# Changes to a nanobody directed at a HicA family toxin

The target is a bacterial addiction module toxin of the HicA family, or possibly one domain of it: MLAISPLNCLPENTPSPTAFTADGYSFTPELIRLLREAGCKFERPGKGDHDIWFSPITGVRFPVDHKIKSRHTANAVLKQAGLPKGF

The starting binder is a nanobody (VHH) of 120 residues: QVKLQQSGGGLVQPGGSLRLSCAASESIYSSDVLGWYRQAPGNQRELVATILSSGTILYADSVKGRFTISRDNAKNTVYLQMNNLEPGDTAVYYCNLLRKLGYGNYRNYWGQGTQVTVSS

Predicted structure:
Amino acid sequence: MLAISPLNCLPENTPSPTAFTADGYSFTPELIRLLREAGCKFERPGKGDHDIWFSPITGVRFPVDHKIKSRHTANAVLKQAGLPKGF
Amino acid sequence: QVKLQQSGGGLVQPGGSLRLSCAASESIYSSDVLGWYRQAPGNQRELVATILSSGTILYADSVKGRFTISRDNAKNTVYLQMNNLEPGDTAVYYCNLLRKLGYGNYRNYWGQGTQVTVSS
């Protein structure tokens, strides 16, 4: 009985155009959510700006950058995990 | 141990429709990750559609808008409705169930495969 997801509890404080973060868009938080929902897990820190994850779908380890700036890169990670594009 | 029994498939003309079924020998959990994969001769197996543990559904770009993955928990069955079929959809289709066993462990279960042929 775990099928109920809460509605997005947004205080939707969408940043104003003048409040862009210095980081800009990062796909990494949403990518991590999709990976966890698919059964993937963080395994260990990598060297540099990435962590090593494991996919039980493919049985492979793959890097996930801490800050992914492009949709193409995020989808490439999903492909390594054995998943279709999510972006 | 879950066994997956596939049914459906066959020969169809372009533009036609088929519905694939994948019956599990046990109940399908809400936390299971469900998927349909396909493999054409000479190609690697590719993911076609998946239902993630949250219920989020993802499709390969090549099938978006034409294929629909669904589940019927009362019948322990996963479906793939395939509409507007094209010759490029010709492949053996496999269902997959990924189950969390606990402590970070998972088990993959695969169906036996079902041939889909779209005549040109």
């Amino acid at each position: 009985m775990l099928a109920i997801s809460p509605l997005n509890c947004l205080p939707e404080n969408t940043p104003s155009p003048t409040a862009f973060t210095a980081d800009g868009y990062s796909f990494t938080p949403e990518l991590i959510r999709l990976l966890r929902e698919a059964g993937c897990k963080f395994e260990r820190p990598g060297k540099g700006d990435h962590d090593i994850w494991f996919s039980p779908i493919t049985g492979v380890r793959f890097p996930v950058d801490h800050k992914i700036k492009s949709r193409h890169t995020a989808n490439a990670v999903l492909k390594q995990a054995g998943l279709p594009k999510g972006f | 141990q879950v066994k997956l029994q596939q049914s459906g498939g066959g020969l169809v003309q372009p533009g036609g429709s088929l519905r694939l079924s994948c019956a599990a020998s046990e109940s399908i959990y809400s936390s299971d990750v469900l998927g349909w994969y396909r493999q054409a001769p000479g190609n690697q197996r590719e993911l076609v559609a998946t239902i993630l543990s949250s219920g989020t559904i993802l499709y390969a770009d090549s099938v978006k808008g034409r294929f629909t993955i669904s589940r019927d928990n009362a019948k322990n069955t996963v479906y793939l409705q395939m509409n507007n079929l094209e010759p490029g959809d010709t492949a053996v289709y496999y269902c997959n169930l990924l189950r969390k066993l606990g402590y970070g462990n998972y088990r993959n279960y695969w169906g036996q495969g079902t041939q889909v042929t779209v005549s040109s």

The site comprises a helical stretch of the target around E37 and A38, the neighboring G39 and K41, and loops carrying P56 and L83 to K85. The binder meets the helix with CDR1 and CDR2, and reaches G39, K41 and P56 with CDR3. Its framework and CDR2 cover the P84 loop. Residues are numbered sequentially along each chain, not by an antibody scheme.

All structures and binding outcomes here are computed, with none measured in the lab. Each step makes a change to the parent, meaning the best design so far.

## Step 1: Y106→E

The predicted outcome of Y106→E is a loss of binding to the target. In the parent, this CDR3 tyrosine rests against the target's G39 and P56. Glutamate replaces its ring with a negative charge, and the variant cannot be placed reliably. A glycine and proline surface probably offers little to compensate for burying a carboxylate. The parent stays.

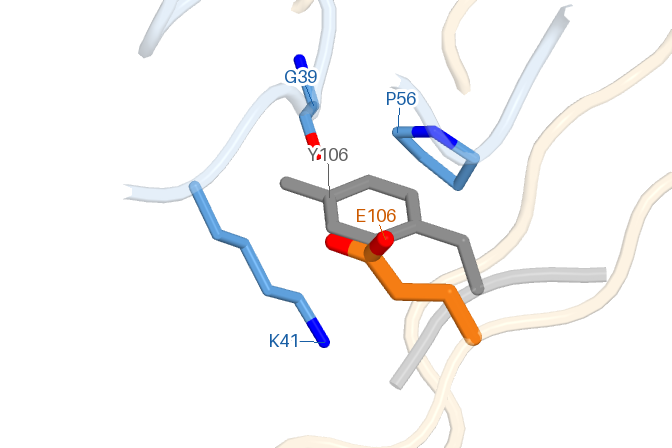
Y106→E beside the target's G39, K41 and P56, with the old side chain gray, the new one orange and target residues blue. Only one of the repeated predictions is pictured each time, with dashes for its possible hydrogen bonds; the discussion ignores those that don't recur across predictions.

## Step 2: Y106→N

Y106→N is predicted to be about neutral for binding. Asparagine gives up the ring's contact with the target's G39 and P56 but forms a hydrogen bond to the G39 backbone. That bond plausibly offsets the lost packing, so an aromatic ring does not seem essential. Y106 is retained.

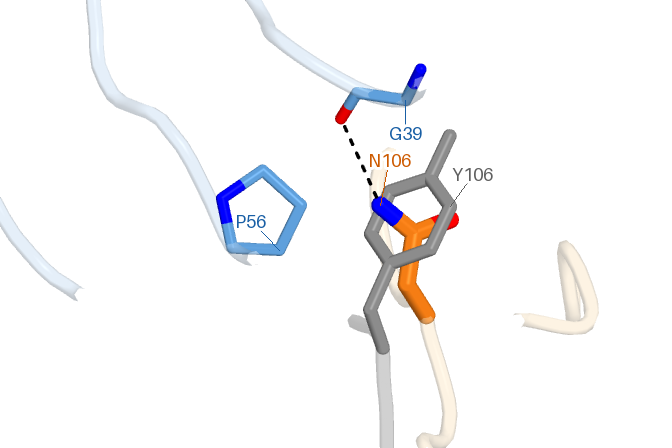
Y106→N with the target's G39 and P56.

## Step 3: T56→I

With T56→I, the modelled affinity of the binder for the target falls sharply. The binder's T56, in CDR2, only grazes the target's L34 and E37, and the isoleucine variant has no dependable pose. Such light contacts do not explain the size of the loss, though a larger side chain without a hydroxyl may sit poorly near the E37 carboxylate. The change is dropped.

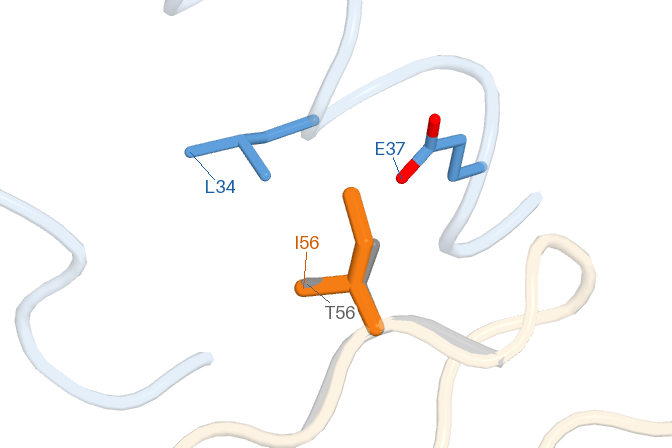
T56→I laid onto the parent's pose, with the target's L34 and E37.

## Step 4: Y59→L

Binding-wise, the Y59→L variant is predicted to be greatly improved. This CDR2 position lies at the fringe of the interface, where tyrosine and leucine alike just brush the target's P84 and K85. The contacts do not account for the gain, which may arise indirectly from how the neighboring binder residues sit. This variant becomes the parent.

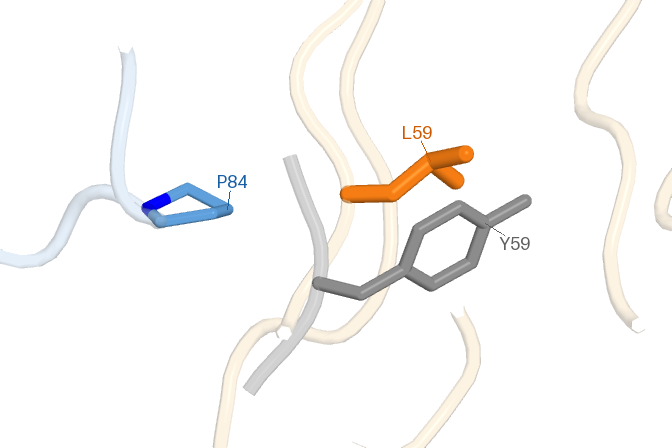
Y59→L with the target's P84.

## Step 5: L58→E

With L58→E in place, the binder is expected to bind the target much worse. The parent's L58, in CDR2, lies against the ring of the target's P84, while the glutamate variant yields no trustworthy placement. The likely cost is the exchange of a hydrophobic contact for a charge that prefers water, even with the target's K85 nearby. L58 stays.

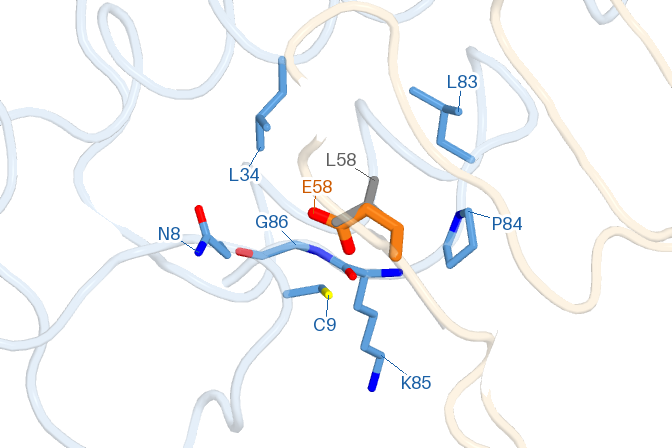
L58→E laid onto the parent's pose, with target residues including L34, L83, P84 and K85.

## Step 6: S53→K

The computed outcome of S53→K is no real change in binding. S53, in CDR2, touches the target's E37 and hydrogen bonds to its backbone through both main chain and hydroxyl. Lysine loses the hydroxyl's bond but keeps the main-chain bond and the packing, which appear to suffice. It forms no salt bridge with E37, and the parent stays.

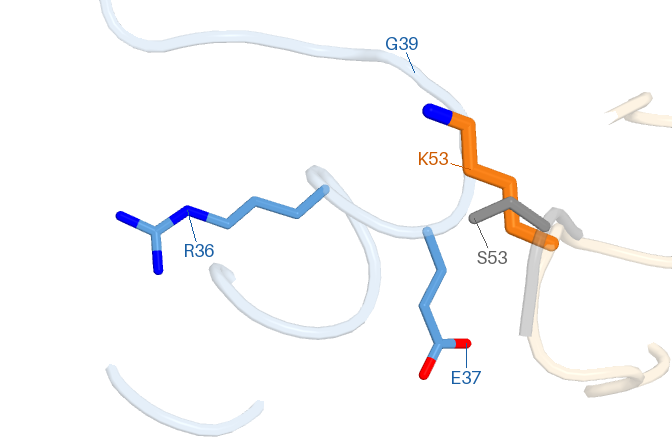
S53→K with the target's R36, E37 and G39.

## Step 7: V33→I

V33→I is predicted to be favorable for binding. This CDR1 residue sits against the target's A38 both before and after the change. Isoleucine keeps valine's branching near the backbone and adds a carbon, which plausibly fills the space beside the small alanine more snugly. I33 joins L59 in the new parent.

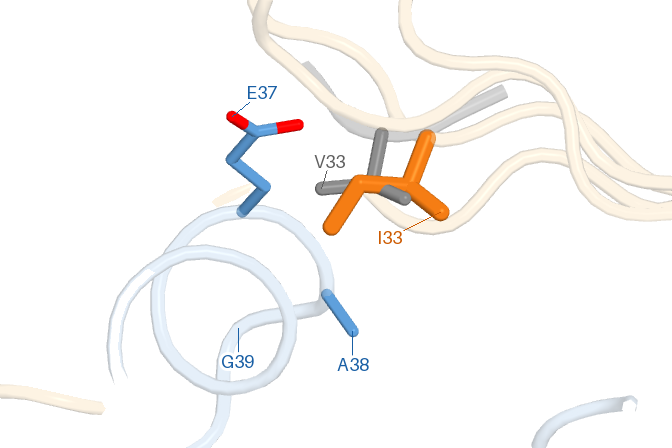
V33→I with the target's E37, A38 and G39.

## Step 8: S53→G

With S53→G, predicted affinity drops steeply. The main-chain hydrogen bond to the target's E37 survives, but the side-chain bond and packing disappear. Elsewhere, the binder's L58 gains contact with the target's L83, without rescuing the variant. Since lysine is tolerated here, the missing hydroxyl is an unlikely explanation on its own. Lost packing or a more flexible CDR2 fits better. S53 stays.

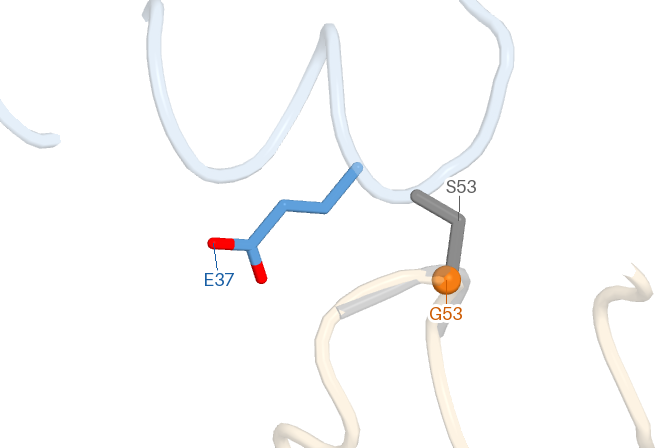
S53→G with the target's E37, showing the parent laid onto the variant's pose.

## Step 9: Y106→K

In modelled binding, the Y106→K variant is severely impaired. The tyrosine's contact with the target's G39 and P56 gives way to an uncertain pose. Lysine may be repelled by the target's K41, but glutamate also fares poorly here while asparagine is tolerated. The simplest inference is that this patch prefers an uncharged partner. The change is dropped.

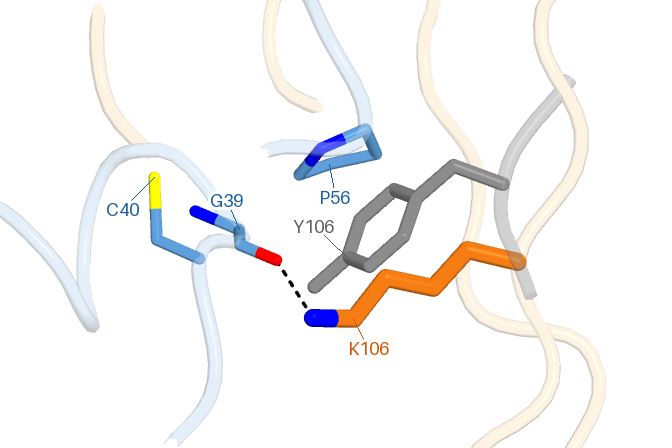
Y106→K with the target's G39, C40 and P56.

## Step 10: S54→H

With S54→H in place, the binder is expected to bind about as well as before. S54, in CDR2, touches the target's E37 and hydrogen bonds to it, whereas histidine makes no lasting contact with the target. Serine's interaction therefore seems to contribute little overall, perhaps because water can satisfy the same polar groups. The parent stays.

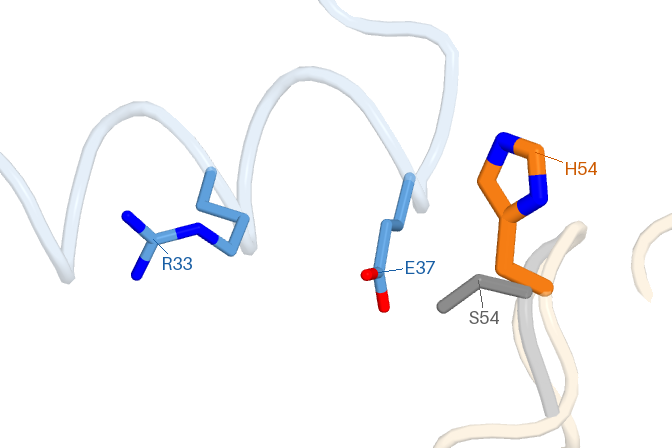
S54→H with the target's R33 and E37.

## Step 11: I33→M

The predicted outcome of I33→M is a large loss of binding. Isoleucine fits against the target's A38, but the methionine variant has no reliable docking position. Valine, isoleucine and methionine are all hydrophobic, so shape probably decides the matter: a long, flexible chain seems less suitable than a compact, branched one. I33 is retained.

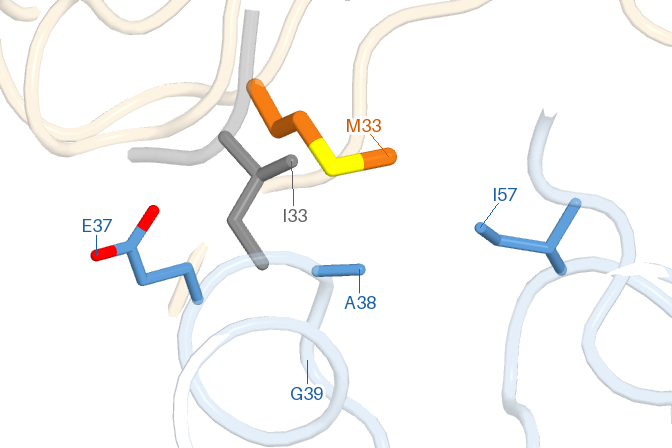
I33→M with the target's E37, A38, G39 and I57.

## Step 12: S53→K

S53→K, now in a parent carrying I33, is again computed to be roughly neutral for binding. As in step 6, the hydroxyl's bond to the backbone of the target's E37 goes, while the main-chain bond and packing remain. This supports the idea that having a side chain here matters more than having a hydroxyl. The parent keeps serine.

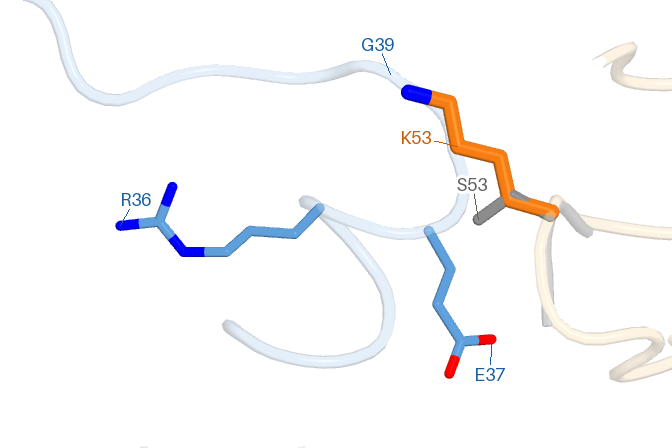
S53→K in the I33 parent, with the target's R36, E37 and G39.

## Step 13: S54→L

With S54→L, the predicted affinity for the target rises. Leucine still touches the target's E37, and the hydrogen bond from this position now comes from the binder's backbone. The binder's T56 also gains a backbone hydrogen bond to E37 and settles against the target's L34, while L58 reaches the target's L83.

These additions suggest that CDR2 as a whole seats better. Removing the hydroxyl is unlikely to be the full reason, since histidine brings no gain. L54 is carried forward in the new parent.

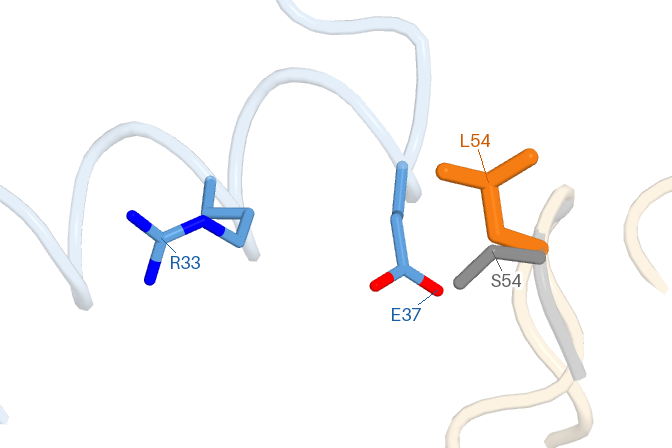
S54→L with the target's R33 and E37.

## Step 14: G55→R

For binding, the G55→R variant is predicted to be badly impaired. The binder's G55, in CDR2, makes only glancing contact with the target's E37. Arginine brings a positive charge close to the target's R33, and the binder's S53 loses its hydrogen bonds and packing with E37. Repulsion is a likely cause, possibly compounded by the loss of a backbone shape that glycine permits. G55 stays.

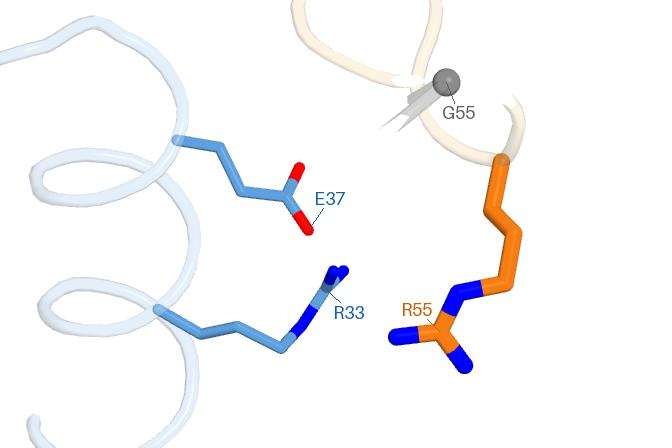
G55→R with the target's R33 and E37.

## Step 15: L52→N

With L52→N in place, the binder is expected to bind far worse. L52, in CDR2, covers the target's E37 and A38, and the asparagine variant cannot be positioned with confidence. Asparagine is only a little smaller than leucine but much more polar, which suggests that this part of the helix needs a hydrophobic partner. The change is dropped.

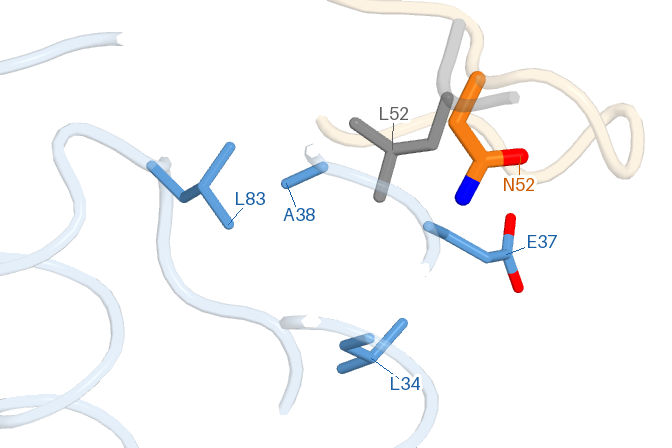
L52→N laid onto the parent's pose, with the target's L34, E37, A38 and L83.

## Step 16: Y106→E

The modelled outcome of Y106→E in the current parent is again a loss of binding. This time its contacts are defined: glutamate forms a salt bridge with the target's K41 and still touches P56. However, it gives up tyrosine's contact with G39, and the binder's L58 loses its hold on the target's L83. The ion pair apparently does not repay those losses and the cost of shedding water. Y106 stays.

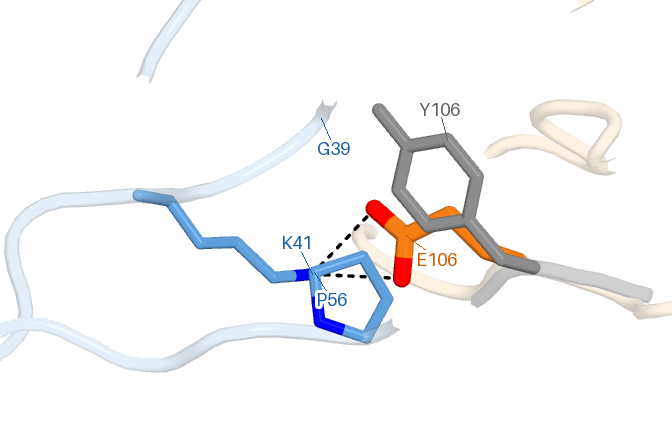
Y106→E in the L54 parent, with the target's G39, K41 and P56.

## Step 17: L54→A

L54→A is predicted to be essentially neutral for binding. Like leucine, alanine touches the target's E37 and hydrogen bonds to it through the binder's backbone. Leucine's bulk thus seems unnecessary. Taken with the serine and histidine results, this points to a nonpolar residue that lets the backbone engage E37. The parent keeps L54.

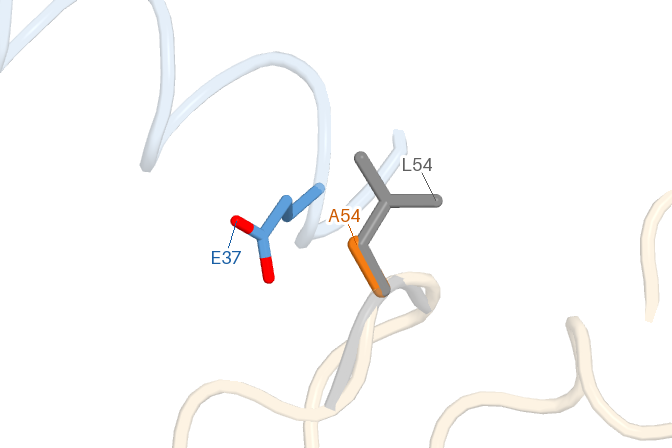
L54→A with the target's E37.

## The final design

The best design is the one from step 13, which carries V33→I, S54→L and Y59→L. It is predicted to bind far better than the starting nanobody, and its interface is modelled with confidence.

Final sequence: QVKLQQSGGGLVQPGGSLRLSCAASESIYSSDILGWYRQAPGNQRELVATILSLGTILLADSVKGRFTISRDNAKNTVYLQMNNLEPGDTAVYYCNLLRKLGYGNYRNYWGQGTQVTVSS

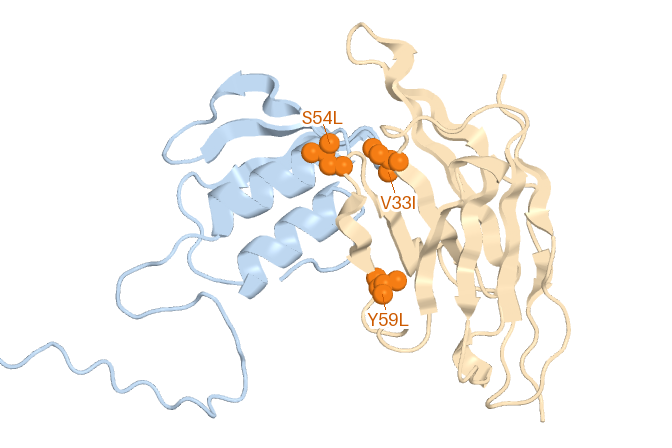
The whole final complex, with the target pale blue, the binder pale orange and the side chains that differ from the start as orange spheres.

## What the predictions favor against this target

The predictions favor a CDR2 that holds the target's E37 through backbone hydrogen bonds from binder positions 53, 54 and 56. Position 53 accepts serine or lysine, and position 54 does best with leucine or alanine. G55 and T56 are worth keeping, with T56 also touching the target's L34 and bonding to E37 through its side chain.

Around this polar center, the models prefer well-fitted hydrophobic residues. The binder's I33 and L52 cover the target's A38, while L47 and L58 cover L83 and P84. Leucine at binder position 59 gives the largest predicted gain, for reasons its contacts leave open. Position 106 favors an uncharged residue, tyrosine or asparagine, near the target's G39 and P56. The binder's D61 keeps a salt bridge with the target's K85, though neither it nor L47 is tested.

The predictions argue against methionine at binder position 33, asparagine at 52, glycine at 53 and isoleucine at 56. Added charge also calls for caution: arginine at 55, glutamate at 58 and either glutamate or lysine at 106 all lower predicted binding, even where a new salt bridge forms.